Mutating a minibinder against an antibiotic biosynthesis monooxygenase

The target was a bacterial antibiotic biosynthesis monooxygenase, or possibly one domain of it.

Target sequence: MVIQYVRYKIEKEDAEKFIAAHRKASEELDNSEVCLGHELTQCEEDPERFILRIEWSSVEDHMNGFRKSVQFRKVFEQIGFFLDAVEEMNHYHLTDIASRRAKGNDIPLSGV

The starting design was a helical minibinder of 93 residues: NKEKKKAQELILFLANKIKNGKVDEQKQEYVFFFILQEFLAYNFSKKYKKKVVKLLSKKQAEEFIKIIKENADTKNPKVKELIKILKKQAKKQ

In silico complex, binder last:
């Protein structure tokens, strides 16, 4: 598993269009078996900044699987107009340094 | 057809951004993947395909050819036509 972080700077007048476009792209990401999860977050300190976090099964599955798929094409149709707002996009592997407080077994994972 | 028209608008928008130096190399690769897939998915006119490719520099056209050869069946007639158009653009520069 690898994590892709895509960092955006979105002008205020475009924020609603960006979120709406991403919501549609989210549906196509959900149709890809190699996308293990995704979330869009907005910076508290600077609301013009967003991070898309995508979990891929591997870099190879992202680059040689998803990128060649219909799902990639449909995702890009929704968010491609915002490509020039991307400030960074890279893949990261998890180290063994991670922790999460569990709340309970009956809390569903949303958006996955 | 609405999806095809939206795709045509996005392709030209992004190709113009590339021409104007607004898309770095890593992001250009994503655009080339997208254009390849759209040209395989829809039947665009040869005139439109040439219009898009004309916006690319020699180096960018060469990079797009490399991506096509690595990611598509070069025996496919649509792929052959696109490579031919790109090769002409790479020579004009």

The site lay mostly on the target's helices and partly on its strands. Target residues F72, F76, F81, L83, V86 and M89 offered a hydrophobic surface, accompanied by the basic R67, K68 and R73 and the acidic E77 and D84. The binder met this surface mainly with its first two helices.

Every structure and effect described here was computed, not measured, with outcomes resting on a prediction model's assessment of the interface. Each round placed mutations in the template, meaning the best binder so far, and compared the variant with it.

Round 1. L10Y put tyrosine in place of a helix 1 leucine that lay against target F76, E77, G80 and F81. The variant was predicted to associate far less readily than the template and was dropped. The tyrosine kept target G80 and F81 and hydrogen bonded to the G80 backbone, but lost F76 and E77, while binder N71 lost its hydrogen bond to target K68. The larger ring probably fitted poorly here.

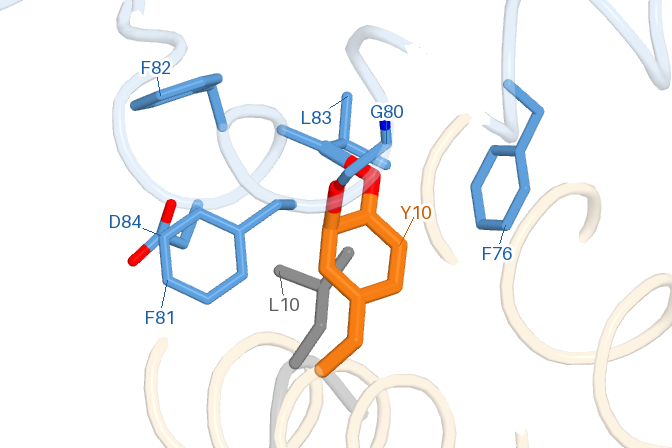
L10Y, with the old binder laid onto the new pose, showing the old side chain in gray, the new one in orange and target residues including F76, G80 and F81 in blue. These views use one predicted model apiece and draw its polar contacts as dashes; the text follows the consensus of the predictions, so the two can differ.

Round 2. L10W/L14S changed the same leucine and its helix 1 neighbor, which touched target F76 and L83. According to the model, the pair likely diminished binding, so the template stayed. The tryptophan contacted target E77, G80 and F81 and hydrogen bonded to the E77 backbone. Target F76, however, lost binder residues 10 and 30 and was only grazed by the serine. Uncovering that ring may have been costly, though neither mutation was tested alone.

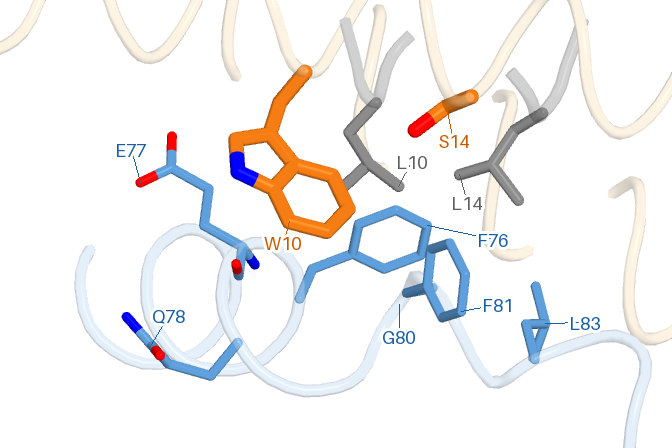
L10W/L14S beside target F76, E77, G80, F81 and L83.

Round 3. Q26N/Q37W altered two glutamines in helix 2. Binder Q26 had hydrogen bonded to the backbone of target M89, while binder Q37 had bonded to the backbones of target R67 and K68 and rested against K68 and R73. The predicted outcome was a greatly destabilized complex, and the pair was discarded. The model could not place the variant reliably, so no new contacts could be read and the blame could not be divided.

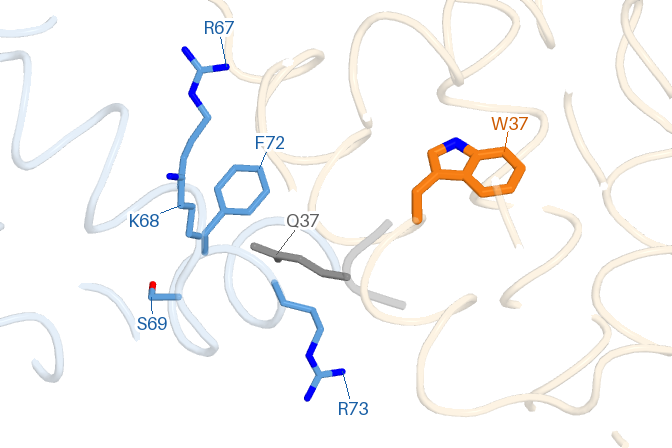
Q37W laid onto the earlier design's pose, near target R67, K68, F72 and R73.

Round 4. K27M replaced a helix 2 lysine that lay across target L83, V86 and M89 and hydrogen bonded to the V86 backbone. Its predicted binding was judged better, and it became the template. Methionine kept all three neighbors without the hydrogen bond. Binder Y30 also gained contact with target H62 and M63, and binder Q26 with target M89. An uncharged chain of similar length probably suited this greasy patch, since taking a charge out of water costs energy.

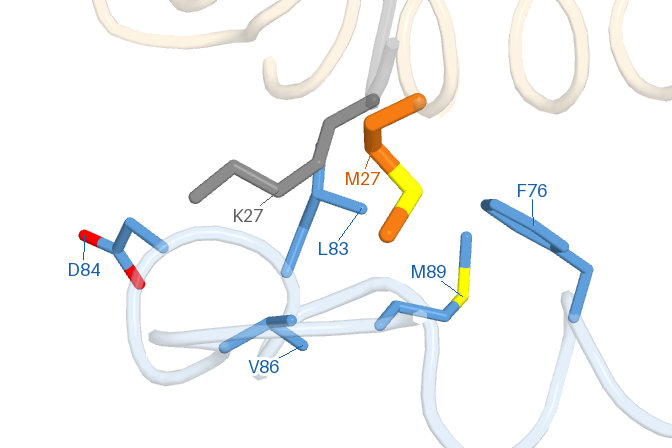
K27M among target F76, L83, V86 and M89.

Round 5. E3R/Q37I reversed the charge of a helix 1 residue with no lasting target contact and replaced the glutamine that still bonded to the target R67 backbone and touched K68 and R73. The variant was expected to associate far less readily than the template and was rejected. No dependable pose emerged, and this round alone could not say which mutation was responsible.

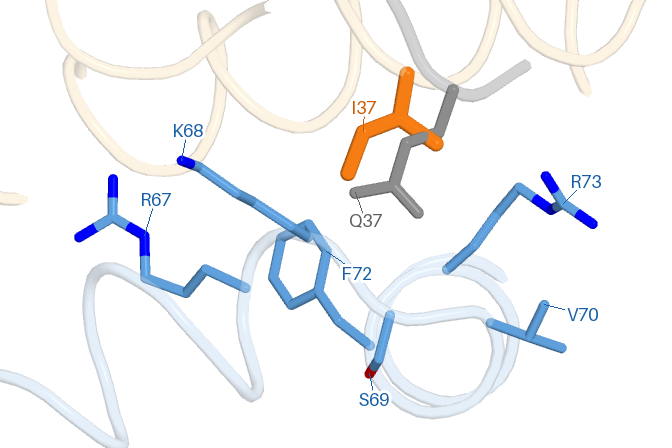
Q37I with target R67, K68, F72 and R73.

Round 6. Q37I was next made alone, replacing the same glutamine beside target R67, K68 and R73. From what the model said, it likely diminished binding sharply, and it was not kept. The pose was again uncertain, so Q37I was enough to cause such a loss without E3R. A branched, nonpolar side chain may be a poor substitute for a flexible amide in these polar surroundings.

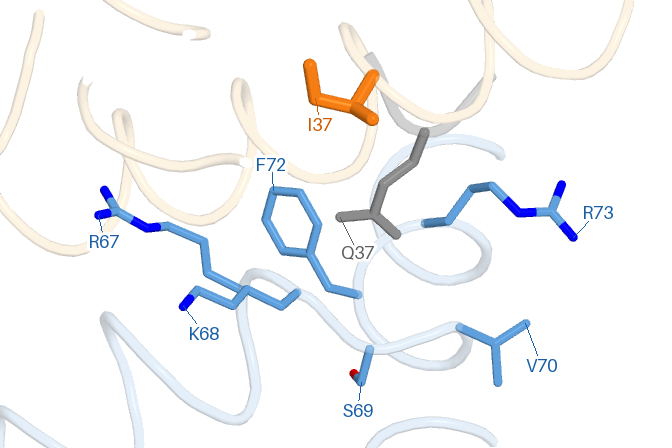
Q37I laid onto the earlier design's pose, beside target R67, K68 and R73.

Round 7. F34I removed a helix 2 aromatic ring that sat against target F72, R73, F76 and E77. The mutation was predicted to destabilize the complex and was set aside. Isoleucine reached only target F72 and F76, and binder L14 and M27 lost target F76 and L83, respectively. New contacts, including a hydrogen bond from binder Y42 to target R73, apparently did not make up for the ring's broad coverage.

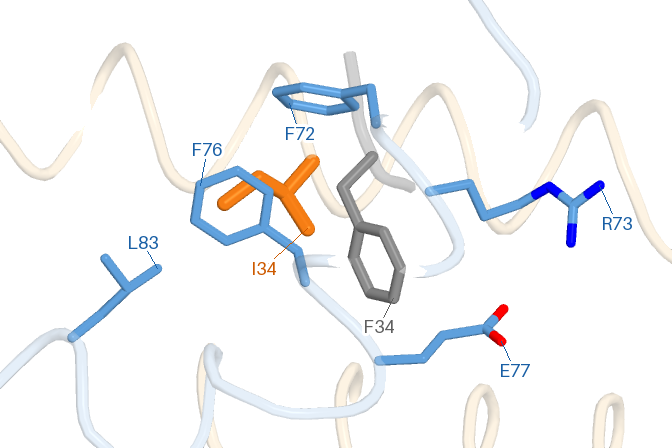
F34I facing target F72, R73, F76 and E77.

Round 8. F34K exchanged that same ring, with its contacts to target F72, R73, F76 and E77, for lysine. Against the template, its computed binding was judged far worse, so phenylalanine stayed. There was no trustworthy pose to inspect, but a positive charge would plausibly be unwelcome beside the target's two phenylalanines and arginine.

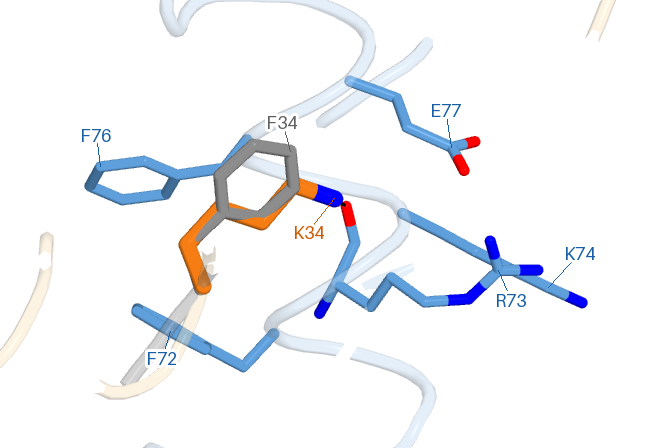
F34K with target F72, R73, K74, F76 and E77.

Round 9. A41K/N71Q changed a helix 2 alanine touching target R73 and a helix 4 asparagine that touched and hydrogen bonded to target K68. The variant was predicted to associate less readily than the template and went no further. Glutamine preserved both interactions with target K68, whereas the lysine brought its positive charge close to target R73. Repulsion was the likelier cause, although A41K was never isolated.

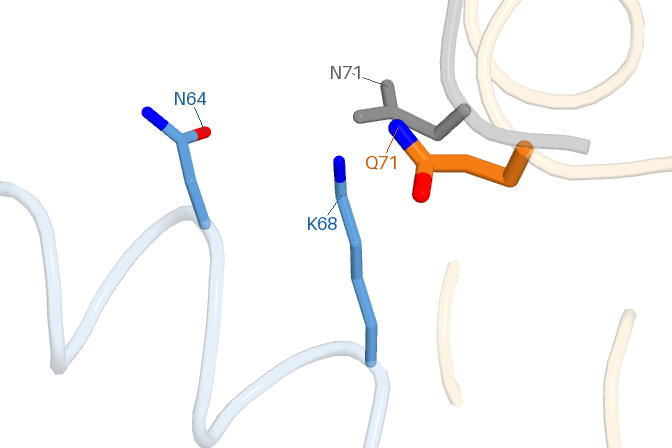
N71Q near target N64 and K68.

Round 10. F34L substituted leucine for the phenylalanine spanning target F72, R73, F76 and E77. The model indicated that this likely diminished binding, and the template was retained. Leucine held the first three contacts but lost target E77. Binder L10 shifted from target G80 and F81 to R73 and F76, binder E29 lost its salt bridge to target R67, and binder E3 gained one to target R73. As with isoleucine, hydrophobicity without the ring's size and shape seemed insufficient.

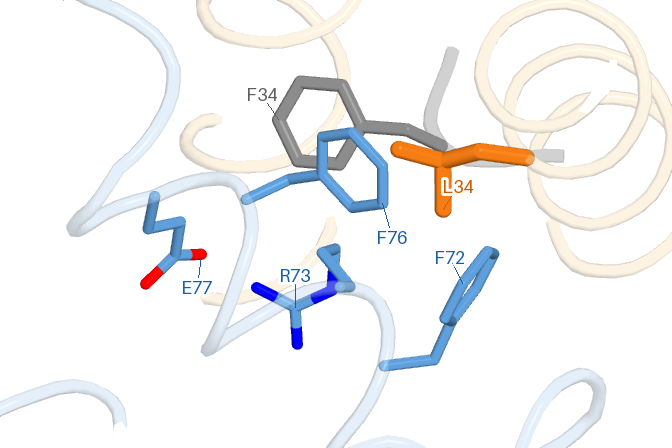
F34L beside target F72, R73, F76 and E77.

Round 11. L40T put a smaller, polar residue at a helix 2 position that made no persistent target contact. The modelled stability of the complex was essentially unchanged, and the mutation was not adopted. Threonine also stayed clear of the target, which probably explained the result, although binder Y42 picked up a hydrogen bond to target E77.

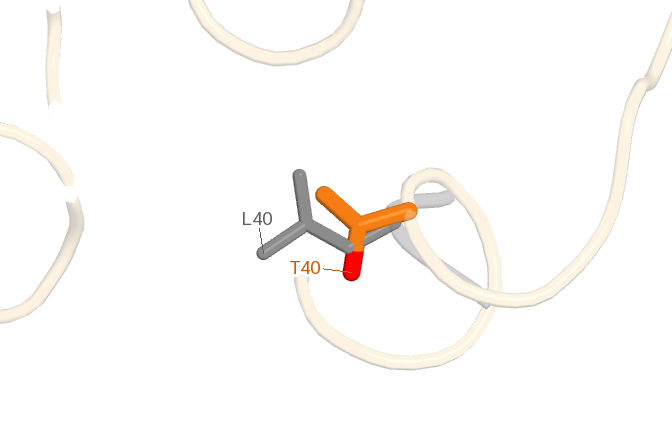
L40T, with no target residue close enough to draw.

Round 12. A7G/L10V shrank two helix 1 residues, an alanine without a regular target partner and the leucine then touching target E77, G80 and F81. Predicted binding was judged better, and both mutations joined K27M in the template. Valine kept target G80 and F81, and glycine just brushed E77. Binder K6, F13 and L14 gained target E77, D84 and G80, respectively, while binder L14 and V31 lost target F76 and binder F33 lost target K68. Smaller residues may have let the helix settle more comfortably, but neither mutation could be credited alone.

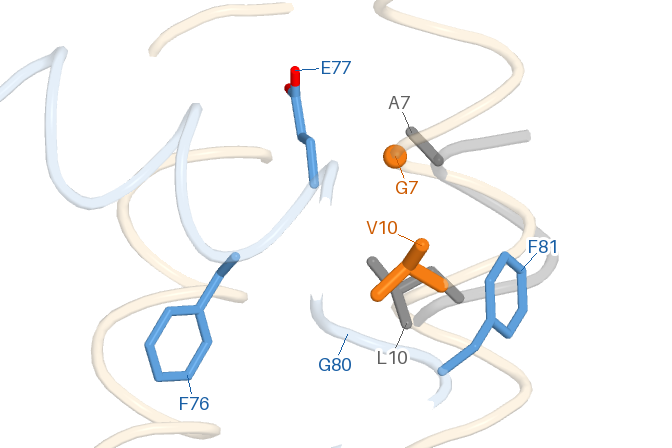
A7G/L10V alongside target F76, E77, G80 and F81.

Round 13. K4A trimmed a helix 1 lysine that had no consistent contact with the target. The variant was expected to associate about as readily as the template, which stayed in place. Alanine found no partner either. Binder K6 lost its contact with target E77, suggesting that this contact contributed little.

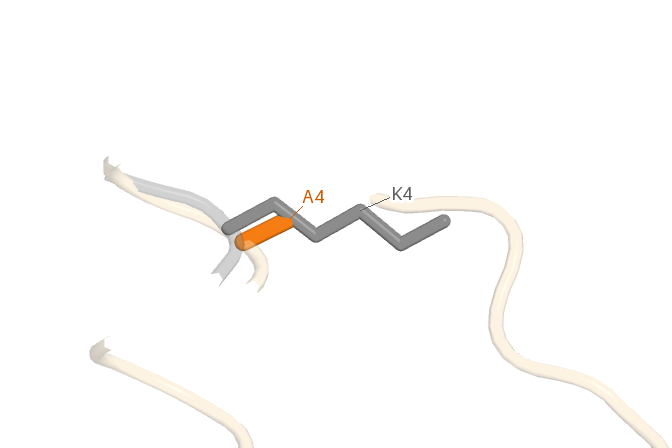
K4A, with no target residue near enough to show.

Round 14. Q37I was tried in the updated template, where the glutamine touched target K68 and R73 but no longer made a backbone hydrogen bond. By the model's account, it likely diminished binding severely and was again rejected. The binder could not be placed with confidence. Losing a hydrogen bond therefore seemed an incomplete explanation for this position, and glutamine's shape or polarity probably mattered too.

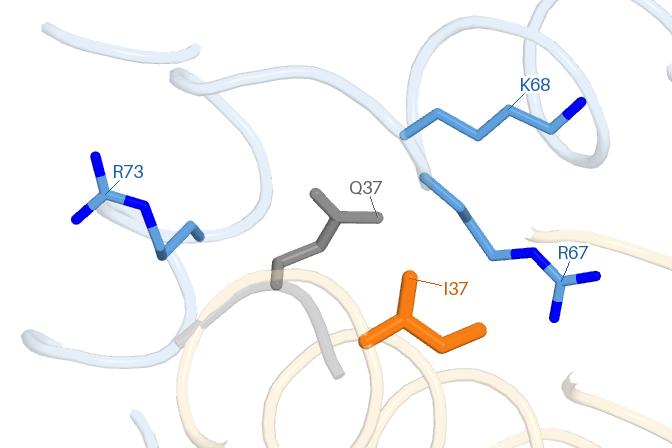
Q37I laid onto the earlier design's pose, with target R67, K68 and R73.

Round 15. Q37I/N71Q replaced the glutamine against target K68 and R73 together with the helix 4 asparagine, which also touched target K68. The computed outcome was a strongly destabilized complex, and neither mutation was kept. Once more there was no reliable pose. Lengthening binder residue 71 evidently did not offset the isoleucine.

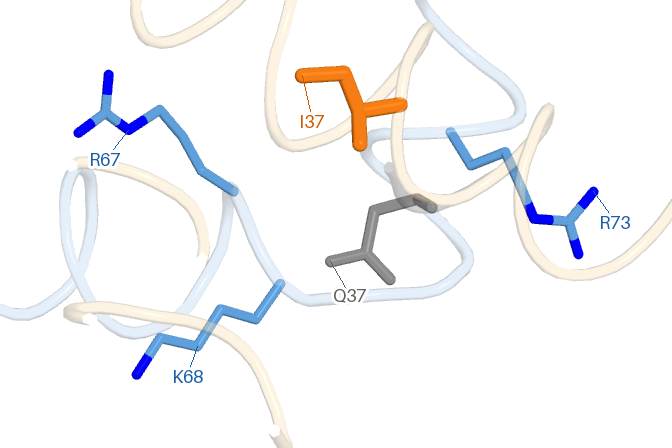
Q37I in the double variant, laid onto the earlier design's pose near target R67, K68 and R73.

Round 16. E70D shortened an acidic helix 4 residue that had no sustained target contact. Its predicted binding was judged about equivalent, and the template stood. Aspartate likewise stayed off the target, and keeping the charge at such a position presumably disturbed little.

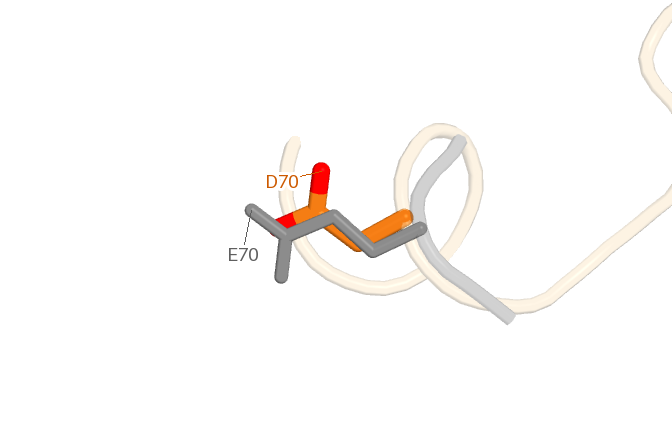
E70D, with no target residue within drawing distance.

Round 17. E9P replaced a helix 1 glutamate that only skimmed target F81. The variant was predicted to associate less readily than the template and was dropped. Proline made fuller contact with target F81, and binder E29 settled against target R67, but binder K6 and F13 lost target E77 and D84, respectively. Proline lacks the backbone amide hydrogen that a helix uses for bonding, so it may have distorted this segment.

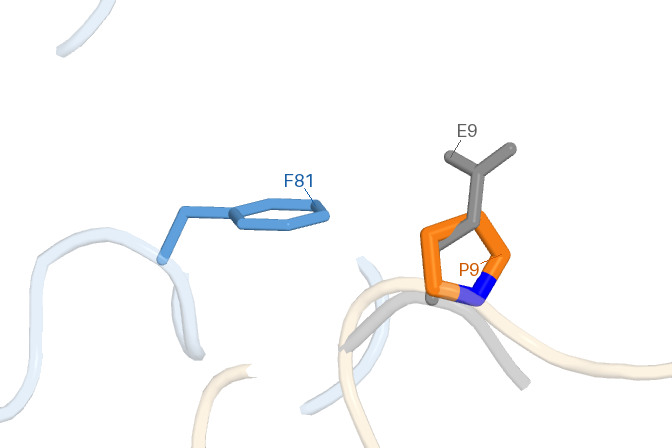
E9P next to target F81.

The best design overall was A7G/L10V/K27M, reached in round 12. It was predicted to bind better than the starting design, and its interface was modelled with confidence.

Final sequence: NKEKKKGQEVILFLANKIKNGKVDEQMQEYVFFFILQEFLAYNFSKKYKKKVVKLLSKKQAEEFIKIIKENADTKNPKVKELIKILKKQAKKQ

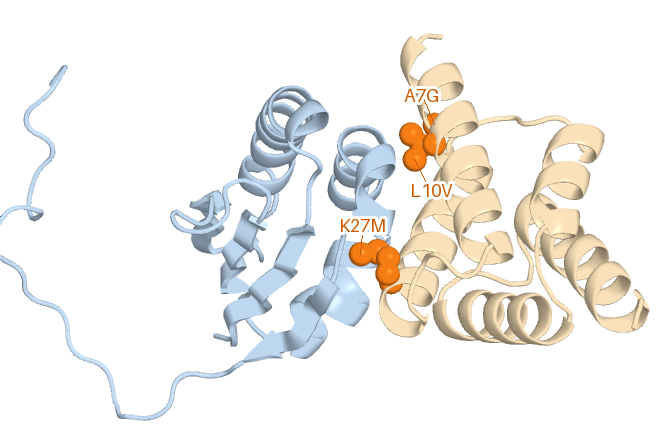
The whole final complex, with the target pale blue, the binder pale orange and the side chains that differ from the start as orange spheres.

The predictions favored a hydrophobic center on binder helix 2. Position 27 did better with methionine than lysine against target L83, V86 and M89. Position 34 preferred phenylalanine, spanning target F72, R73, F76 and E77, and position 37 favored glutamine beside target K68 and R73. Binder Y30 and F33 added aromatic packing, while binder K17, E29 and E38 formed salt bridges with target D84, R67 and R73, respectively, although none of these was tested by mutation. On helix 1, the model favored small residues at positions 7 and 10, taken together, with binder L14 retained against target G80 and L83.

The changes to avoid in the binder, according to the predictions, were large aromatics at position 10, aliphatic or positive replacements at 34, isoleucine at 37 and proline at 9. Paired mutations also cast suspicion on serine at 14, tryptophan at 37 and lysine at 41. The substitutions at binder positions 4, 40 and 70, which lay off the interface, offered no predicted gain.